Scientist: The target is the bacterial sulfur reduction protein DsrE: MNTDGKEKLFVVVNASGFNNMGRVKTALMFATVAAGADYRSVLYTVQDGVDIMIKGEIGKHEKCVPGSPSLSRRLNEALDAGVEILCCSQAVKNKGVEKKDLITGVGIAGAMTLIQLTAQARGILTF

The starting binder is a nanobody, numbered sequentially rather than by an antibody scheme: QVQLVESGGGLVQPGGSLRLSCAASGFIRRIFLIGWYRQAPGKQRELVARFFWWWDIEYADSVKGRFTISGDNAKNTVYLQMNSLKPEDTAVYYCNAERHKPGNYGEIEEYWGQGTQVTVSS

Co-folded model of the target and the binder:
Amino acid sequence: MNTDGKEKLFVVVNASGFNNMGRVKTALMFATVAAGADYRSVLYTVQDGVDIMIKGEIGKHEKCVPGSPSLSRRLNEALDAGVEILCCSQAVKNKGVEKKDLITGVGIAGAMTLIQLTAQARGILTF
Amino acid sequence: QVQLVESGGGLVQPGGSLRLSCAASGFIRRIFLIGWYRQAPGKQRELVARFFWWWDIEYADSVKGRFTISGDNAKNTVYLQMNSLKPEDTAVYYCNAERHKPGNYGEIEEYWGQGTQVTVSS
């Protein structure tokens, strides 16, 4: 077997925000599944997806729905699985957000980073 | 639990070079930051260089152009190449790593090595 396993890259791009929390949860879930399958899993957020990553914002919007995992739970599962989370630098700038305002461990990266990641990825999903 | 082991410190003359290594072991899957801090006697521990997710690099202004952080993700090891060393670089150099606390994205777990002494003197 001639695999460099740890460099099996999977990229999930999420543009969805709090007005479509179902899509956000799905993006997080697939990023988590990819990490569980031993991919390097990257969730790259653009547009409204950046709002998810601002400190305290999930708590303001999520609801307790019996039998449905919360947005907080989906995010914790993704991070526990080792999903790397990046926010688009232009979207962060446009929203007036600074790195200190983002959930600790969430990075900021430019468009070229996304292009390089997706060019190397073995799989890409968008939400 | 993560264990960090530093090596490569020593005594060097001004203008010299040293290369530090930090090997990470244990439950390393969730590390999102790894790098180097230093602490001189009587001073606060300060950032030297860090990787974010093994690709984004931050350097302290005092070391830019002289120090280079690099890594081998396959070996879970980071290196600090220190060139043009000055007496003010004398310090204990610590490897540091951070990961998200399992089950709580708002909190982190932080790990430190035991440190390796770097002394720059004539």

What is the site like?

Colleague: It includes a helix carrying the target's Asn76, Leu79 and Asp80, strands bearing Arg40, Glu84 and Leu86, and the stretch from Lys99 to Gly107. All structures and binding outcomes here are computer predictions, not measurements.

Scientist: What does W53K in the nanobody's CDR2 do?

Colleague: Predicted binding is about the same. Neither version settles into a reliable pose, so there are no contacts to compare. The starting sequence remains the template, the best design so far, on which each new one is built.

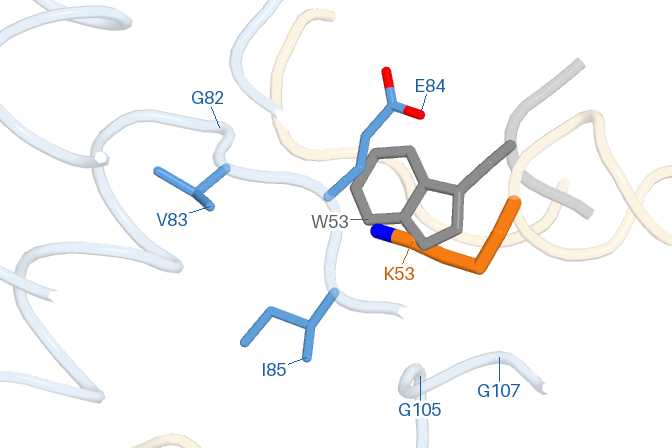
W53K near the target's Glu84 and Gly105, with the old side chain gray, the new one orange and target residues blue. Here and below, any dashes link polar atoms that lie close in one sampled model; the discussion ignores those that don't recur across predictions.

Scientist: And G103A, in CDR3?

Colleague: That is predicted to bind more weakly. The placement is still uncertain, so contacts cannot say why. Gly103 stays.

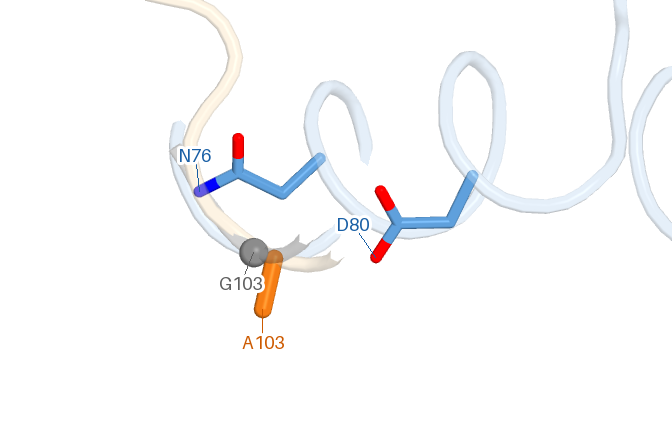
G103A beside the target's Asn76 and Asp80.

Scientist: What about R30S in CDR1?

Colleague: It is predicted to bind far more tightly and becomes the template. A credible pose appears, with Ser30 against the target's Asp80. Perhaps the long arginine obstructs docking where a small side chain fits.

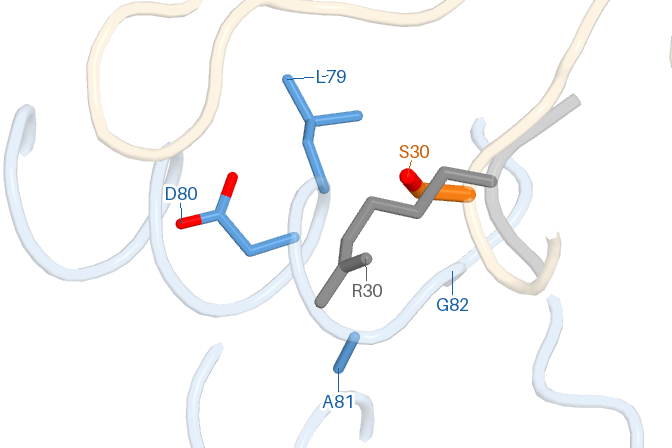
R30S with the target's Leu79 through Gly82.

Scientist: How does W53G fare?

Colleague: The model expects weaker binding. Trp53 lies across the target's Gly82, Val83 and Glu84 and hydrogen-bonds to the backbone of its Gly105. Glycine only grazes Glu84, and the binder's Trp55 loses its hydrogen bond to that residue. The large ring probably anchors the loop, and it stays.

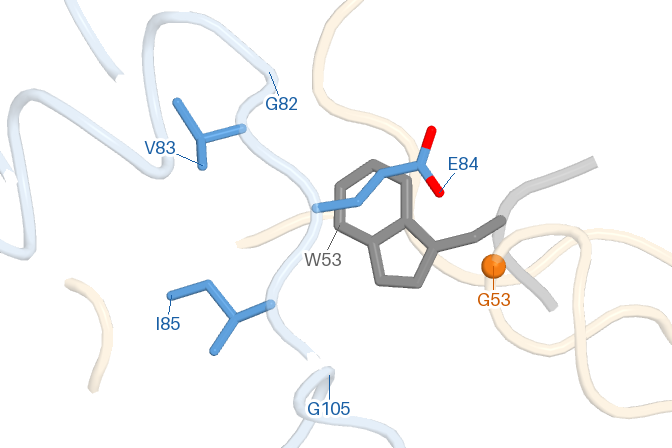
W53G with the target's Gly82, Val83, Glu84 and Gly105.

Scientist: And W54R/W55Y, also in CDR2?

Colleague: The pair is predicted to bind more tightly, and both carry forward. Trp54 rests on the target's Met1, whereas Arg54 forms salt bridges with its Glu7 and Glu84, despite lying near the positive Arg40. Trp55 hydrogen-bonds to the target's Glu84; Tyr55 bonds to both Glu84 and Arg40 and leans on Leu86. Polar tips seem to suit this charged patch, though neither mutation can claim the gain alone.

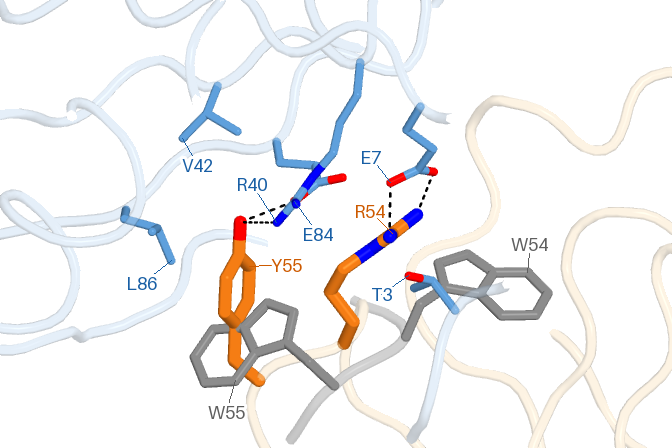
W54R/W55Y, the old binder laid onto the new pose, with the target's Glu7, Arg40, Glu84 and Leu86.

Scientist: What happens with S30K/F52Q/Y55M, across CDR1 and CDR2?

Colleague: Predicted binding is much weaker, so the template stands. Lys30 presses on the target's Asp80, which serine by now only brushes. Phe52 covers the target's Lys99 and Gly105 through Gly107, but glutamine offers just a hydrogen bond to Lys99. Met55 meets the target's Ala109 and gives up both tyrosine hydrogen bonds. The CDR2 losses are plausible causes.

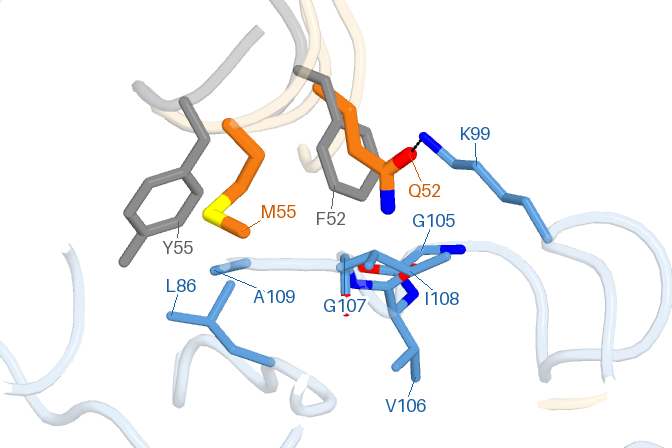
F52Q and Y55M with the target's Leu86, Lys99, Gly105 and Ala109.

Scientist: How about S30T/F32L/D56S in those same loops?

Colleague: This design is predicted to bind far more weakly and is dropped. Thr30, like serine, hardly meets the target. Phe32 covers the target's Thr104 and Gly105, while leucine reaches only Gly105. Ser56 loses aspartate's salt bridge to the target's Lys99, and the binder's Arg29 and Trp53 lose hydrogen bonds to target backbone. The blame cannot be divided among the three.

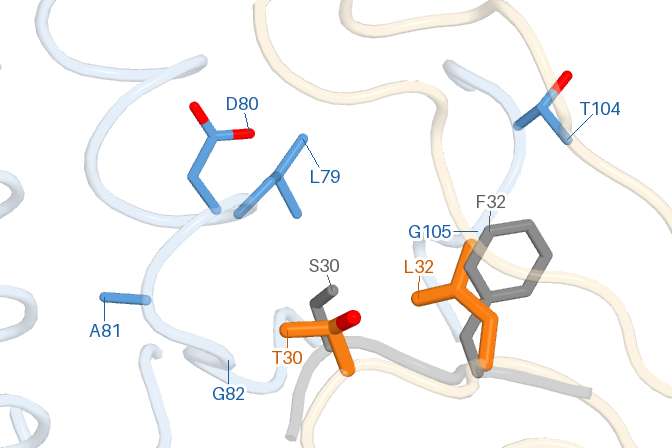
S30T and F32L with the target's Asp80, Thr104 and Gly105.

Scientist: And P102K in CDR3?

Colleague: It is predicted to bind more tightly, giving a new template. Proline skims the target's Asp80, and lysine settles against it. A positive side chain may suit that acidic spot, although no salt bridge appears. Replacing proline could also free the backbone.

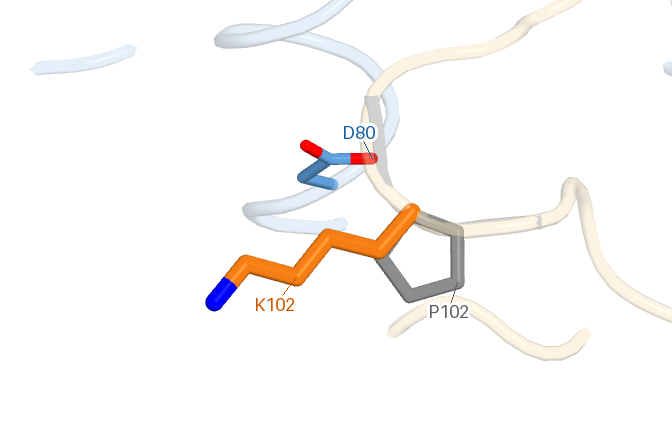
P102K beside the target's Asp80.

Scientist: What does F52L do?

Colleague: Weaker binding is predicted, so Phe52 stays. Leucine keeps the target's Gly105 and Gly107 but loses Lys99 and Val106. Glycines leave backbone exposed, and a flat ring probably covers it better than a branched chain.

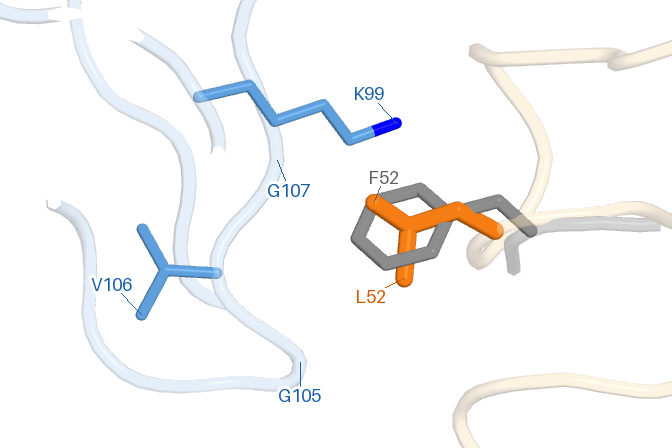
F52L with the target's Lys99 and Gly105 through Gly107.

Scientist: And F52L/E107A, adding a CDR3 mutation?

Colleague: This too is predicted to bind more weakly than the template, which is kept. Leu52 again misses the target's Lys99, and the binder's Tyr55 loses its hold on Glu84 and Leu86. Binder position 107 makes no lasting contact either way, so leucine is the likelier cause.

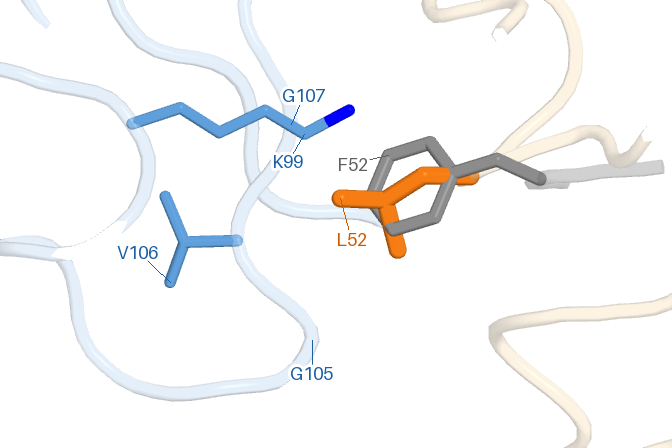
F52L in this double mutant, with the target's Lys99 and Gly105 through Gly107.

Scientist: What about W53G on the current template?

Colleague: It is predicted to bind more weakly, and Trp53 is retained. Glycine gives up the packing on the target's Glu84 and the bond to its Gly105 backbone, and the binder's Tyr55 also lets go of Glu84. A salt bridge from the binder's Asp56 to the target's Lys99 apparently does not compensate.

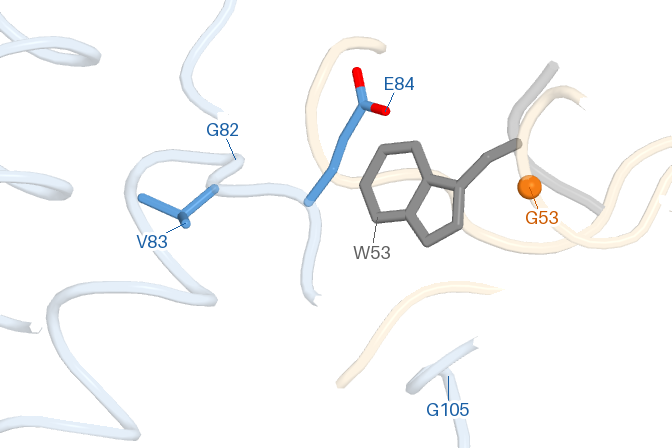
W53G on the later template, with the target's Glu84 and Gly105.

Scientist: How does F32N/W53Y/Y105D, one mutation in each CDR, fare?

Colleague: It is predicted to bind much more weakly, has no dependable pose, and is discarded. Besides disturbing the Phe32 and Trp53 contacts, it removes the binder's Tyr105, which nestles among the target's Ser72, Leu75, Asn76, Leu79 and Ile103. Aspartate should suit that largely nonpolar surface poorly, though its effect is not isolated.

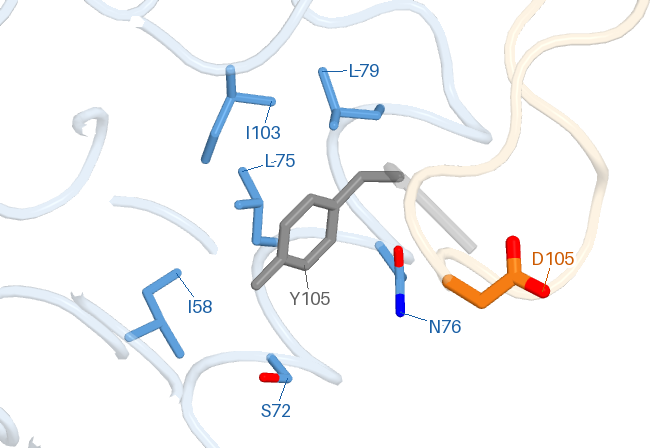
Y105D, laid onto the earlier design's pose, with the target's Leu75, Asn76, Leu79 and Ile103.

Scientist: And D56E/G106E/E107A, in CDR2 and CDR3?

Colleague: Tighter binding is predicted, and all three enter the template. Asp56 only just reaches the target's Lys99 here, while the longer glutamate forms a salt bridge. Binder positions 106 and 107 have no persistent contacts before or after, and Tyr105 loses some packing. The bridge is the visible gain, but the other mutations may contribute.

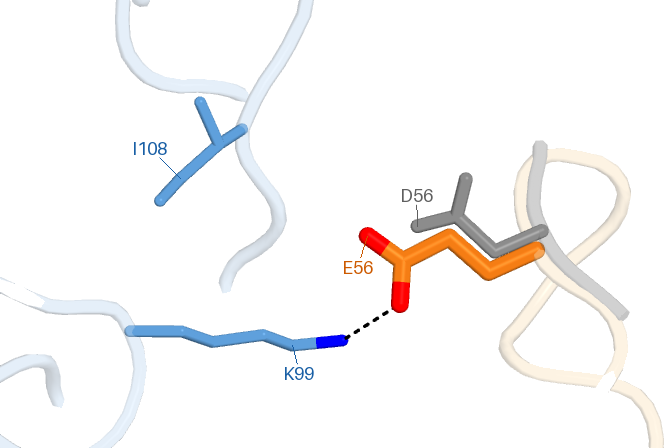
D56E with the target's Lys99 and Ile108.

Scientist: What about R54Y/Y55F/N104F in those two loops?

Colleague: Predicted binding falls steeply, so the template holds. Tyr54 lacks arginine's salt bridge to the target's Glu7. Phe55 keeps the target's Leu86 but cannot hydrogen-bond to Arg40 or Glu84. Binder position 104 only brushes the target's Asn76 either way, and the binder's Arg29 loses its polar contacts. Together this suggests that ring packing cannot replace the polar network.

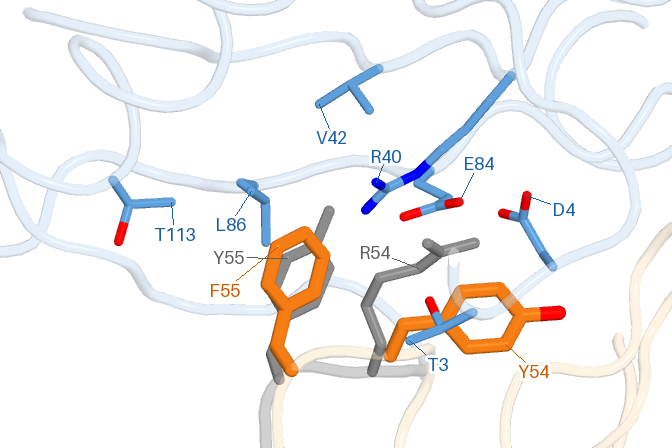
R54Y and Y55F with the target's Arg40, Glu84 and Leu86.

Scientist: And R29N in CDR1?

Colleague: That is predicted to bind more weakly, and Arg29 stays. Arginine forms a salt bridge with the target's Asp38, hydrogen-bonds to its Tyr39 backbone and rests on Ala81 and Gly82. Asparagine merely grazes the latter two, presumably lacking both reach and charge.

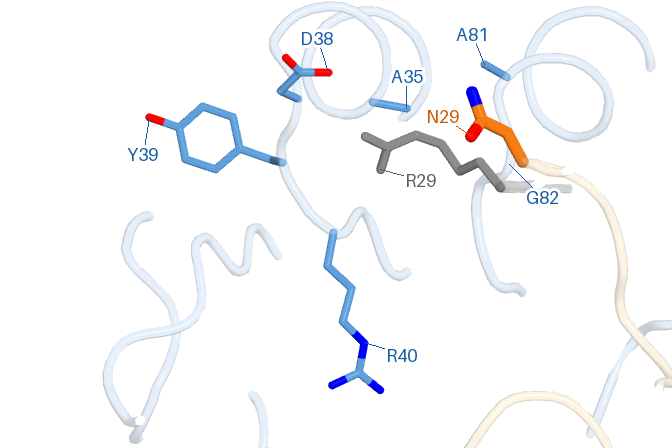
R29N with the target's Asp38, Tyr39, Ala81 and Gly82.

Scientist: What does Y55F do alone?

Colleague: The prediction is weaker binding, so Tyr55 remains. Phenylalanine packs more widely, against the target's Glu84, Leu86, Thr113 and Leu117, but loses the hydrogen bonds to Arg40 and Glu84. Only the hydroxyl differs, so those bonds seem worth more than the extra packing.

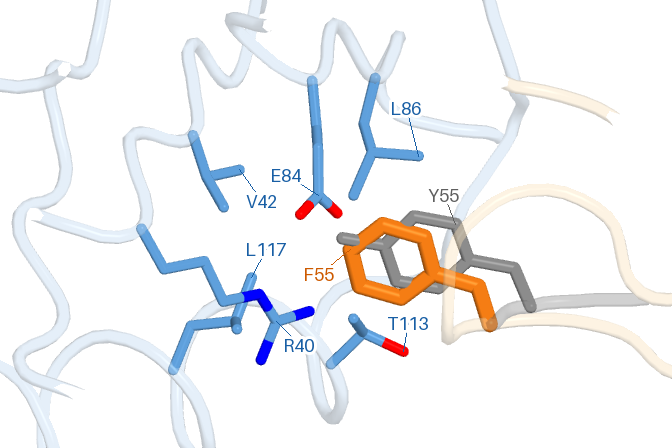
Y55F with the target's Arg40, Glu84, Leu86, Thr113 and Leu117.

Scientist: And F52Q/R54Y?

Colleague: It is predicted to bind far more weakly and is not kept. Gln52 trades the ring's broad coverage for a hydrogen bond to the target's Lys99. Tyr54 makes no stable contact, forfeiting the salt bridge to the target's Glu7. Both losses may matter.

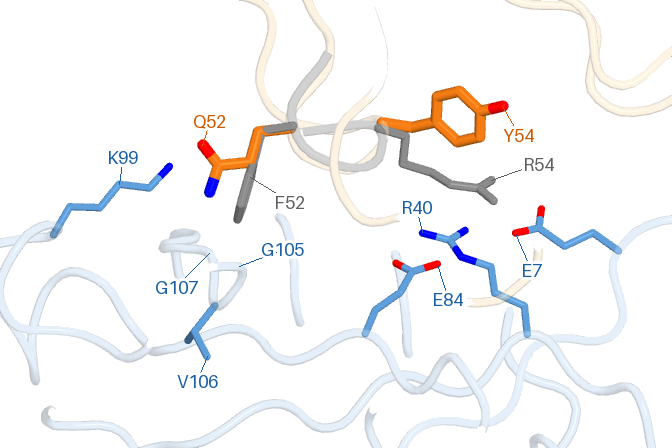
F52Q/R54Y with the target's Glu7, Arg40, Lys99 and Gly105 through Gly107.

Scientist: Which design comes out best overall?

Colleague: The one carrying R30S/W54R/W55Y/D56E/P102K/G106E/E107A. It has a confident pose and is predicted to bind far more tightly than the start: QVQLVESGGGLVQPGGSLRLSCAASGFIRSIFLIGWYRQAPGKQRELVARFFWRYEIEYADSVKGRFTISGDNAKNTVYLQMNSLKPEDTAVYYCNAERHKKGNYEAIEEYWGQGTQVTVSS

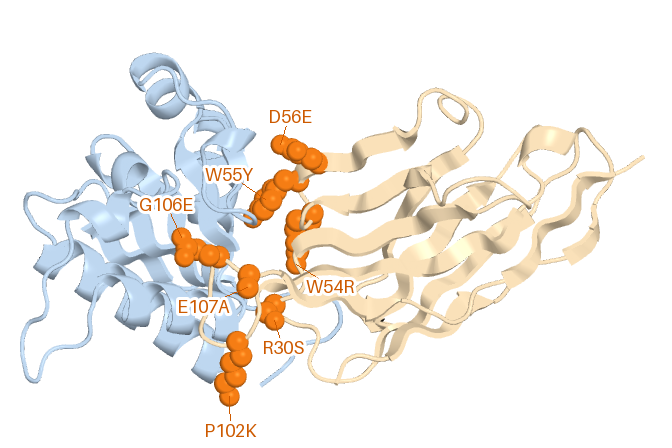
The final complex, with the target pale blue, the binder pale orange and side chains that differ from the start as orange spheres.

Scientist: So what does this target want from a binder?

Colleague: The predictions favor aromatic cover surrounded by well-placed polar groups. The binder's Phe52 and Trp53 lie over the target's Gly105 region and Glu84, and Tyr55 needs its hydroxyl for the target's Arg40 and Glu84. Long charged side chains pair Arg29 with the target's Asp38, Arg54 with its Glu7 and Glu56 with its Lys99. The binder's Phe32 covers the target's Thr104, and Tyr105 sits by its Leu75 and Ile103. The case for positions 32, 54, 56 and 105 rests on contacts and combined mutations.

Near the target's Asp80, the predictions favor a small serine at binder position 30, lysine at 102 and glycine at 103, whose backbone hydrogen-bonds to the target's Asn76 and Asp80. They argue against arginine at 30, shrinking the rings at 52 and 53, or trading the polar bonds at 29 and 55 for a shorter or greasier side chain.